A lone tryptophan sits in a loop at one edge of this binding site, beside a hydrophobic surface bordered by lysines and arginines. The target is the beta subunit of integration host factor, a bacterial protein that bends DNA, and the binder is a helical miniprotein of 91 residues. All structures and binding outcomes here are computed, not measured.

Target sequence: MTVTKSNLVNRMAESTGWTKVDCEILLNGFLANIIESLQRGNRVELRGFGSFYVKERQPRLVKNPKTKKVLSVDHRFVPIFKPAKNFKLTVNRQLLKKSGLLKNES

Starting binder sequence: SEREELIAAMMEAMEPGLEELAEDMAKEYAKRVGGMSPEEIAELAEKLAKAFREIMKAFAEAYVSALMNGNGDDDDDGDFDFSEFFRRMQG

Predicted complex (target, then binder):
Amino acid sequence: MTVTKSNLVNRMAESTGWTKVDCEILLNGFLANIIESLQRGNRVELRGFGSFYVKERQPRLVKNPKTKKVLSVDHRFVPIFKPAKNFKLTVNRQLLKKSGLLKNES
Amino acid sequence: SEREELIAAMMEAMEPGLEELAEDMAKEYAKRVGGMSPEEIAELAEKLAKAFREIMKAFAEAYVSALMNGNGDDDDDGDFDFSEFFRRMQG
């Protein structure tokens, strides 16, 4: 299921009891602060959540099969979220539980 | 579902940090505006935590979807490209 801005704002309003307008302002401010820090090349860490940073994706070398010309999709700077260590441990624990549950319950 | 279980686990891990952030922001707001009772500050912190929880849940949903659809980065860090997420939030 794809989350849109409208869906997220609605969920925020339902959860808080605030208006959709106020929730949208809060969401925009949250995202804008992250984006502005990343535009300056900074890393944004939120203790307990994770970190946001810009990662340089390697250029993709794509051969045109007709011309044999190598095309480089040059440097992409993508905004990355790296989950906190606790998220990774939690996800790994859940995956191990699923694997064990499937084997044990059959 | 597997996606819902993973998302819930991620949200559980985030919960103490979300609550701390929300409380800090509620106190900072109270300093700026003045005249807020402790009960009003606590209510603001609770609502901020709920708002942040929804925002981070949306990130978790996008992360788990990418991870489970094979579009996720299976490199060392489990990085998540949130360009698409930000693009959706522009609407």
């Amino acid at each position: 299921m794809t989350v849109t801005k409208s869906n997220l704002v609605n969920r925020m309003a339902e959860s808080t009891g605030w208006t959709k307008v106020d929730c949208e302002i809060l969401l925009n401010g949250f995202l804008a602060n992250i984006i502005e820090s990343l535009q300056r090349g900074n890393r944004v860490e939120l203790r307990g959540f994770g970190s946001f940073y810009v990662k340089e994706r390697q250029p993709r070398l794509v051969k045109n099969p007709k011309t044999k010309k190598v095309l480089s999709v040059d440097h992409r700077f993508v905004p990355i979220f790296k989950p906190a260590k606790n998220f990774k441990l939690t996800v790994n624990r859940q995956l191990l539980k699923k694997s064990g549950l499937l084997k044990n319950e059959s | 579902s597997e996606r819902e279980e993973l998302i819930a686990a991620m949200m559980e891990a985030m919960e103490p940090g979300l609550e701390e952030l929300a409380e800090d922001m509620a106190k900072e707001y109270a300093k700026r505006v003045g005249g807020m009772s402790p009960e009003e500050i606590a209510e603001l912190a609770e609502k901020l935590a709920k708002a942040f929880r929804e925002i981070m849940k949306a990130f978790a949903e996008a992360y788990v979807s990418a991870l489970m659809n094979g579009n996720g980065d299976d490199d060392d860090d489990g990085d998540f490209d949130f360009s698409e997420f930000f693009r959706r939030m522009q609407g």

The tryptophan is target Trp18. The binder's second helix runs from there across target Met12, Phe30 and Phe49, and an acidic binder loop follows the target strand around Phe81. Each variant edits the current lead, initially the starting binder, and is compared with it.

We begin with F80E, in the acidic loop, where binder Phe80 makes a backbone hydrogen bond with target Phe81. The variant scores above the starting design and becomes the current lead. Glu80 keeps that bond, which needs no particular side chain, while binder Phe59 gains packing against target Phe30, Leu31 and Ile34. An acid may suit this basic target better than a ring with no packing partner, though the contacts do not show why a distant residue responds.

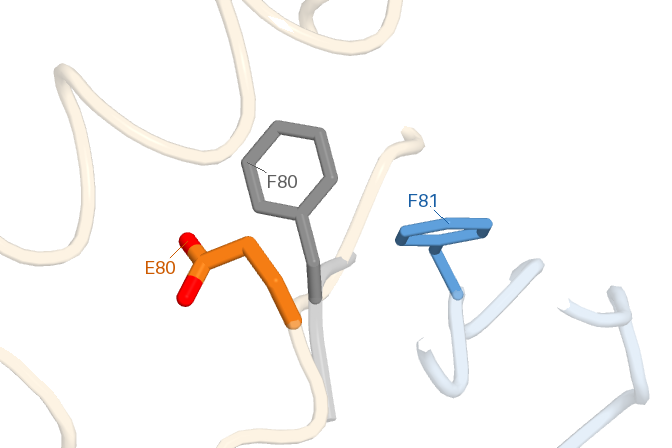
F80E beside target Phe81, with the old side chain in gray, the new one in orange and the target in blue. The close-ups each come from a single predicted structure, whose polar contacts are dashed; the text follows the consensus of the predictions, so the two can differ.

Next, M56F is paired with G91Q. Binder Met56, in the second helix, rests on target Phe30, Leu46 and Phe49, and the terminal Gly91 grazes target Lys5. The modelled interaction gets stronger, and both edits are carried forward. Phe56 packs against Phe30 and Leu46, while Gln91 still only brushes Lys5. A ring is plausible in such hydrophobic surroundings, but the contacts reveal no clear gain, and neither edit can be credited alone.

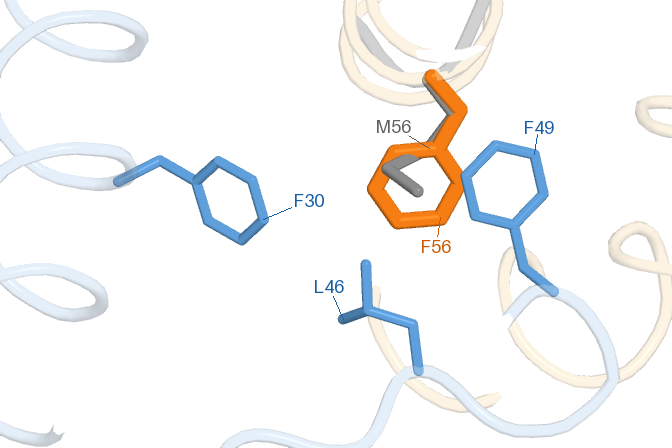
M56F with target Phe30, Leu46 and Phe49.

F82M and S83E sit where the loop enters the third helix. Binder Phe82 packs against target Phe52 and Phe81 and forms a backbone hydrogen bond with Pro79; binder Ser83 just reaches target Val78 and Pro79. Together the edits are expected to reduce affinity greatly, and they are dropped. Met82 retains only Phe81, and binder Asp77 and Asp79 lose hydrogen bonds to the target. Glu83 gains a salt bridge with target Arg57, so the likelier cause is the loss of a ring that anchors the loop.

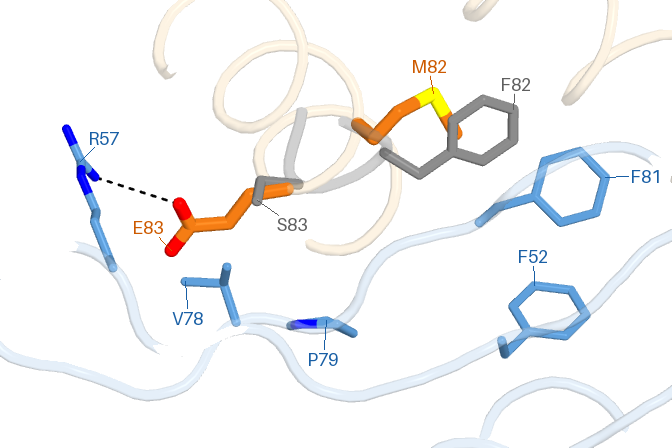
F82M and S83E with target Phe52, Arg57, Val78, Pro79 and Phe81.

D76N removes a charge from binder Asp76, a loop residue with no lasting target contact. The variant scores about level with the current lead, which stays. Asn76 finds no partner either, suggesting that this particular charge contributes little.

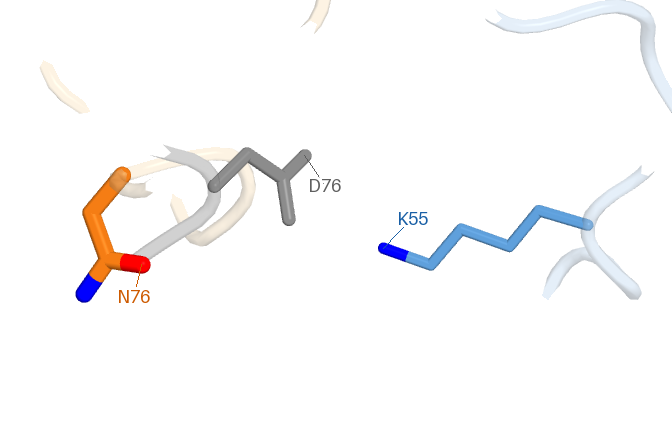
D76N near target Lys55.

Now consider L48K with D76E. Binder Leu48, in the second helix, lies against target Trp18 and Leu26, while Asp76 is unengaged. Predicted affinity hardly moves, and neither edit is kept. Lys48 only skims Trp18, and Glu76 makes glancing contact with target Lys55. The leucine's packing at this edge appears dispensable.

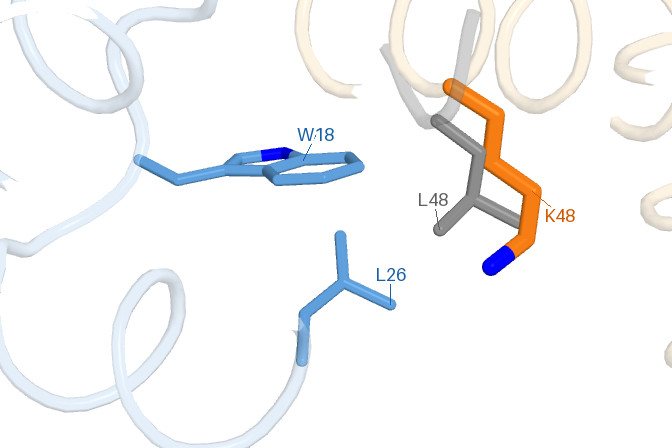
L48K with target Trp18 and Leu26.

E61T replaces a second-helix glutamate that packs against target Val3 and forms a salt bridge with target Arg11. The modelled interaction is essentially unchanged, so the current lead stands. Thr61 keeps Val3 and gives up the bridge. That ion pair may be worth little because binder Glu54 also pairs with Arg11.

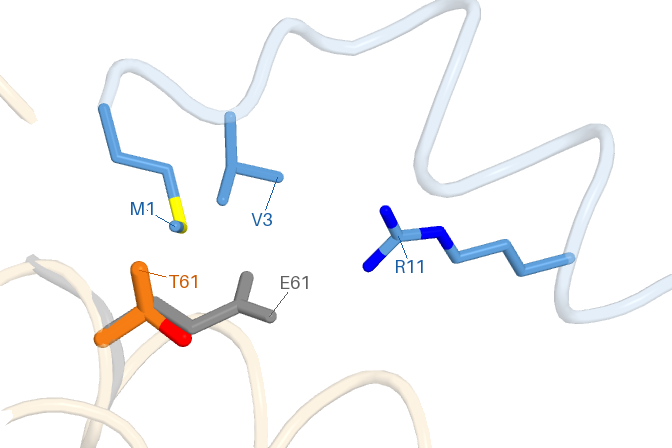
E61T with target Met1, Val3 and Arg11.

S83E returns, this time with M14A. Binder Met14, in the first helix, contacts target Phe49, and Ser83 lies lightly against target Val78 and Pro79. This pair is expected to enhance affinity, and it gives the new current lead. Ala14 still reaches Phe49, while Glu83 packs against Val78 and forms a salt bridge with target Arg76. The added ion pair is a plausible reason, although trimming the methionine may also help. The result further implicates F82M in the earlier decline.

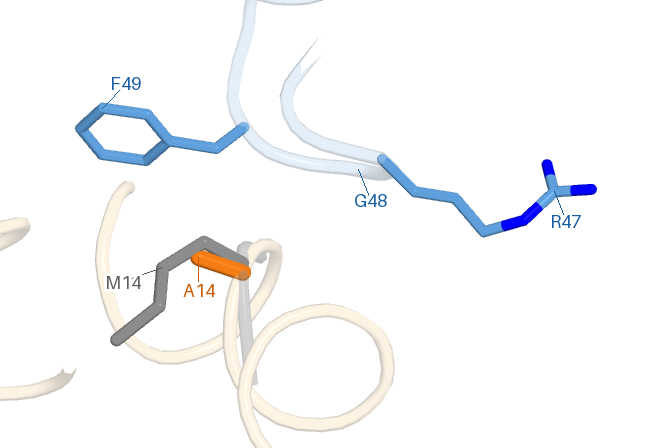
M14A with target Arg47, Gly48 and Phe49.

D81I puts a hydrophobic side chain into the loop, where binder Asp81 pairs with target Arg57 and lies against target Val78 and Ile80. The variant scores far below the current lead and is set aside. Ile81 holds no steady contact. Binder Asp79 takes over Arg57, but binder Asp77 loses its hydrogen bond to target Lys88, and binder Phe59 loses target Phe30 and Leu46. The aspartate probably positions the loop in a way that supports packing elsewhere.

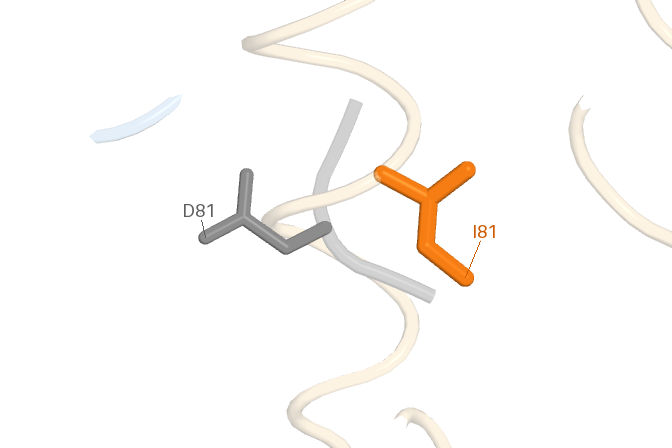
D81I, with the earlier binder superimposed on the new pose and no target residue near enough to draw.

E54V comes with N71R. In the second helix, binder Glu54 contacts target Arg11, Met12 and Ser15, forming a salt bridge with the arginine; binder Asn71, in the loop, has no regular partner. Little changes in predicted affinity, and the pair is not adopted. Val54 still packs against Arg11 and Met12, and Arg71 stays free. Packing, together with the remaining acid at binder position 61, may be enough here.

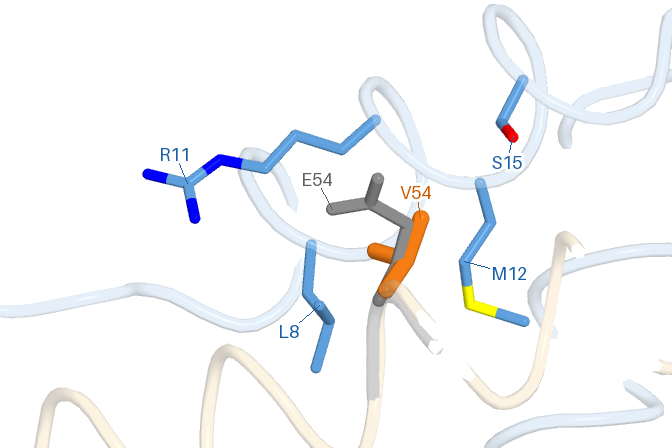
E54V with target Leu8, Arg11, Met12 and Ser15.

F56L shrinks binder Phe56, which in the current lead touches target Phe30, Leu46 and Phe49. The two designs score about alike, and Phe56 stays. Leu56 contacts only Phe49, while binder Phe52 picks up target Leu26. Neighbouring side chains may compensate, and a ring does not seem necessary at position 56.

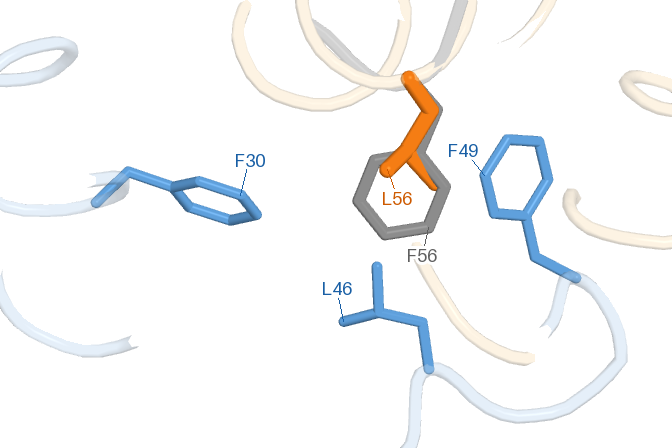
F56L with target Phe30, Leu46 and Phe49.

One helical turn along, F59I alters a binder residue nestled among target Phe30, Leu31, Leu46, Phe49 and Phe52. The modelled interaction is about as strong as before, and the edit is not retained. Ile59 packs against target Phe49, Phe52 and Phe81, and binder Asp75 gains a salt bridge with target Lys55. This broad hydrophobic surface apparently accepts more than one side-chain shape.

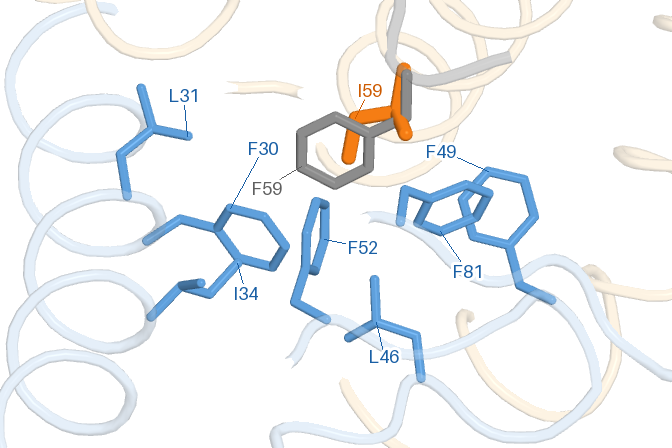
F59I among target Phe30, Leu31, Ile34, Leu46, Phe49, Phe52 and Phe81.

L48Y and F56V revisit binder Leu48, against target Trp18 and Leu26, and binder Phe56, against target Phe30, Leu46 and Phe49. No appreciable change in affinity is expected, so the current lead remains. Tyr48 preserves the leucine's contacts, Val56 keeps only Phe49, and binder Phe52 again reaches target Leu26. Both positions seem tolerant of changes in size.

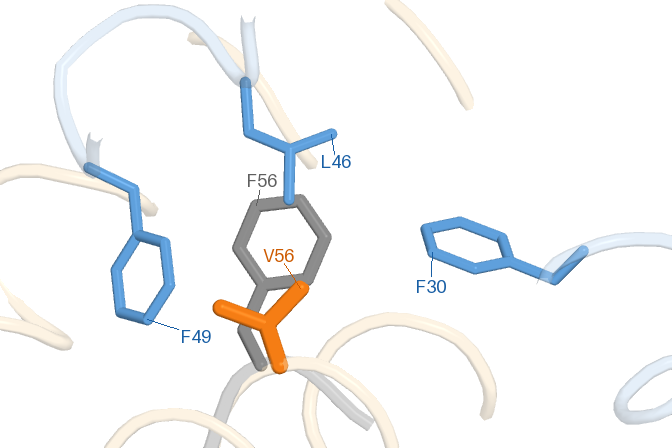
F56V with target Phe30, Leu46 and Phe49.

L67G strips the side chain from binder Leu67, which lies late in the second helix against target Val91 and Leu95. The variant scores on a par with the current lead and is not taken up. Gly67 has no persistent contact, and binder Glu83 gains target Pro79. Glycine usually costs both packing and helix stability, so the lack of effect suggests that this patch is peripheral.

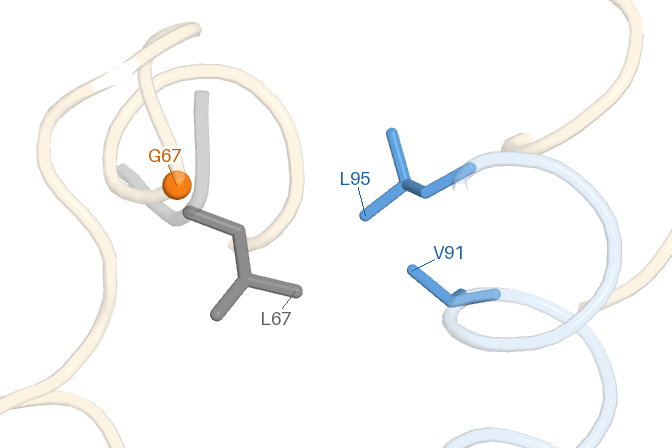
L67G with target Val91 and Leu95.

M68Q is combined with D77S. Binder Met68, in the second helix, has no stable target contact, whereas binder Asp77 makes a backbone hydrogen bond with target Lys88. The modelled interaction holds steady, and neither edit goes forward. Gln68 brushes target Lys98, and Ser77 keeps only a faint contact with Lys88. Binder Asp73 gains a salt bridge with target Arg57, which may offset the lost bond.

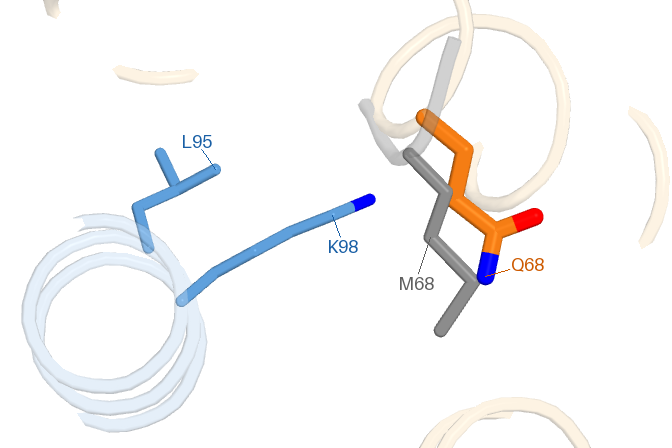
M68Q with target Leu95 and Lys98.

E83K and M89R both add positive charge to the third helix. Binder Glu83 pairs with target Arg76 and touches Val78; binder Met89 packs against target Val3, Thr4, Lys5 and Leu31, with a backbone hydrogen bond to Lys5. The modelled interaction gets much weaker, and the edits are discarded. Lys83 disengages, Arg89 merely grazes Val3, and binder Phe59 loses target Leu31 and Leu46. Repulsion from the basic target and lost methionine packing could each contribute, and this variant cannot separate them.

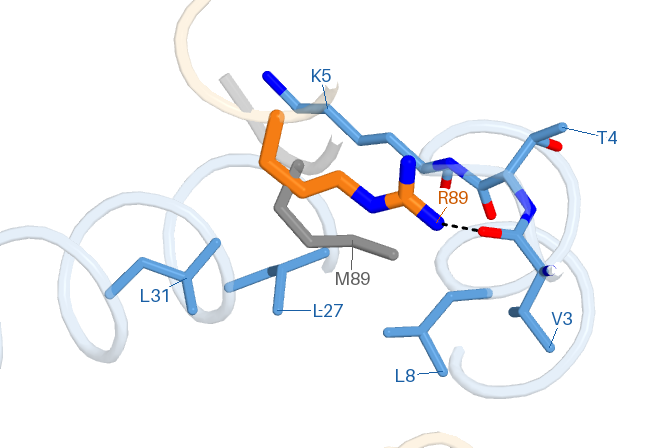
M89R with target Val3, Thr4, Lys5, Leu8, Leu27 and Leu31.

E61L and M68Y change binder Glu61, which contacts target Val3 and Arg11, and the unengaged binder Met68. Expected affinity stays roughly where it was, as does the current lead. Leu61 keeps Val3 without the salt bridge, just as threonine did, and Tyr68 finds no partner. The charge at position 61 again looks optional.

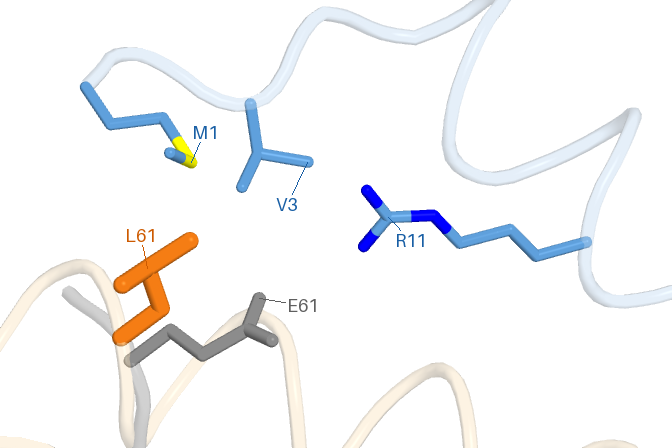
E61L with target Met1, Val3 and Arg11.

L48F is paired with D79N. Binder Leu48 rests on target Trp18 and Leu26. Binder Asp79 hydrogen-bonds to target Tyr53, packs against it and against Ile80 and Lys82, and forms a salt bridge with Lys88. The variant scores below the current lead and is not kept. Phe48 maintains the leucine's contacts, but Asn79 only skims target Ile80, and binder Asp77 and Glu80 lose their backbone hydrogen bonds to the target. Since position 48 tolerated lysine and tyrosine, neutralizing Asp79 is the more probable cause.

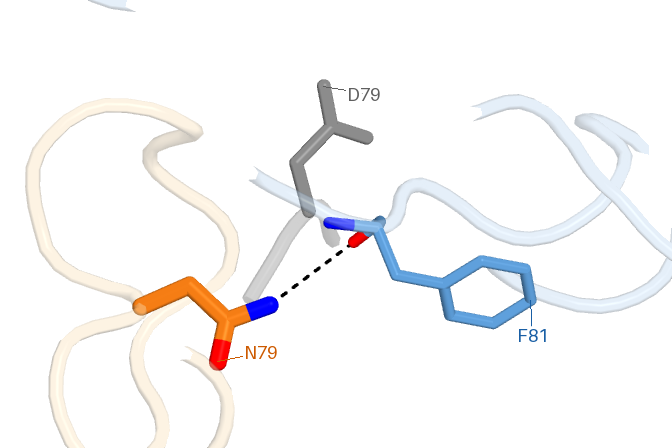
D79N near target Phe81, with the earlier binder superimposed on the new pose.

The best design overall carries M14A, M56F, F80E, S83E and G91Q. It scores far above the starting binder, and its interface is predicted with confidence.

Final binder sequence: SEREELIAAMMEAAEPGLEELAEDMAKEYAKRVGGMSPEEIAELAEKLAKAFREIFKAFAEAYVSALMNGNGDDDDDGDEDFEEFFRRMQQ

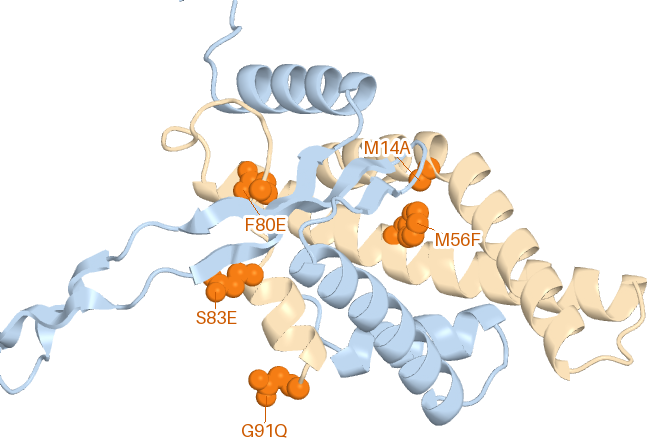
The final complex, with the target in pale blue, the binder in pale orange and the side chains that differ from the start as orange spheres.

For this target, the predictions favor a hydrophobic helix face combined with an acidic loop held against the target's strand. The loop is the more demanding part. The clearest case is binder Asp81, facing target Arg57, where even a single hydrophobic replacement is costly in the model. Paired edits also point to an acid at binder position 79 for target Tyr53 and Lys88, a phenylalanine at 82 for target Phe52 and Phe81, an acid at 83 for target Arg76, and a methionine at 89 near target Leu31. At binder position 80 the backbone makes the contact, and glutamate is preferred to phenylalanine.

Binder positions 56 and 59 cover the hydrophobic surface around target Phe30 and Phe49 and accept either aromatic or aliphatic side chains. Binder Ile55 and Phe86 add packing but remain untested, and positions 48, 54, 61, 67, 68, 71, 76 and 77 tolerate change. The predictions argue against removing the acids at 79 and 81, giving up the ring at 82, or placing positive charges at 83 and 89 together against this already basic surface.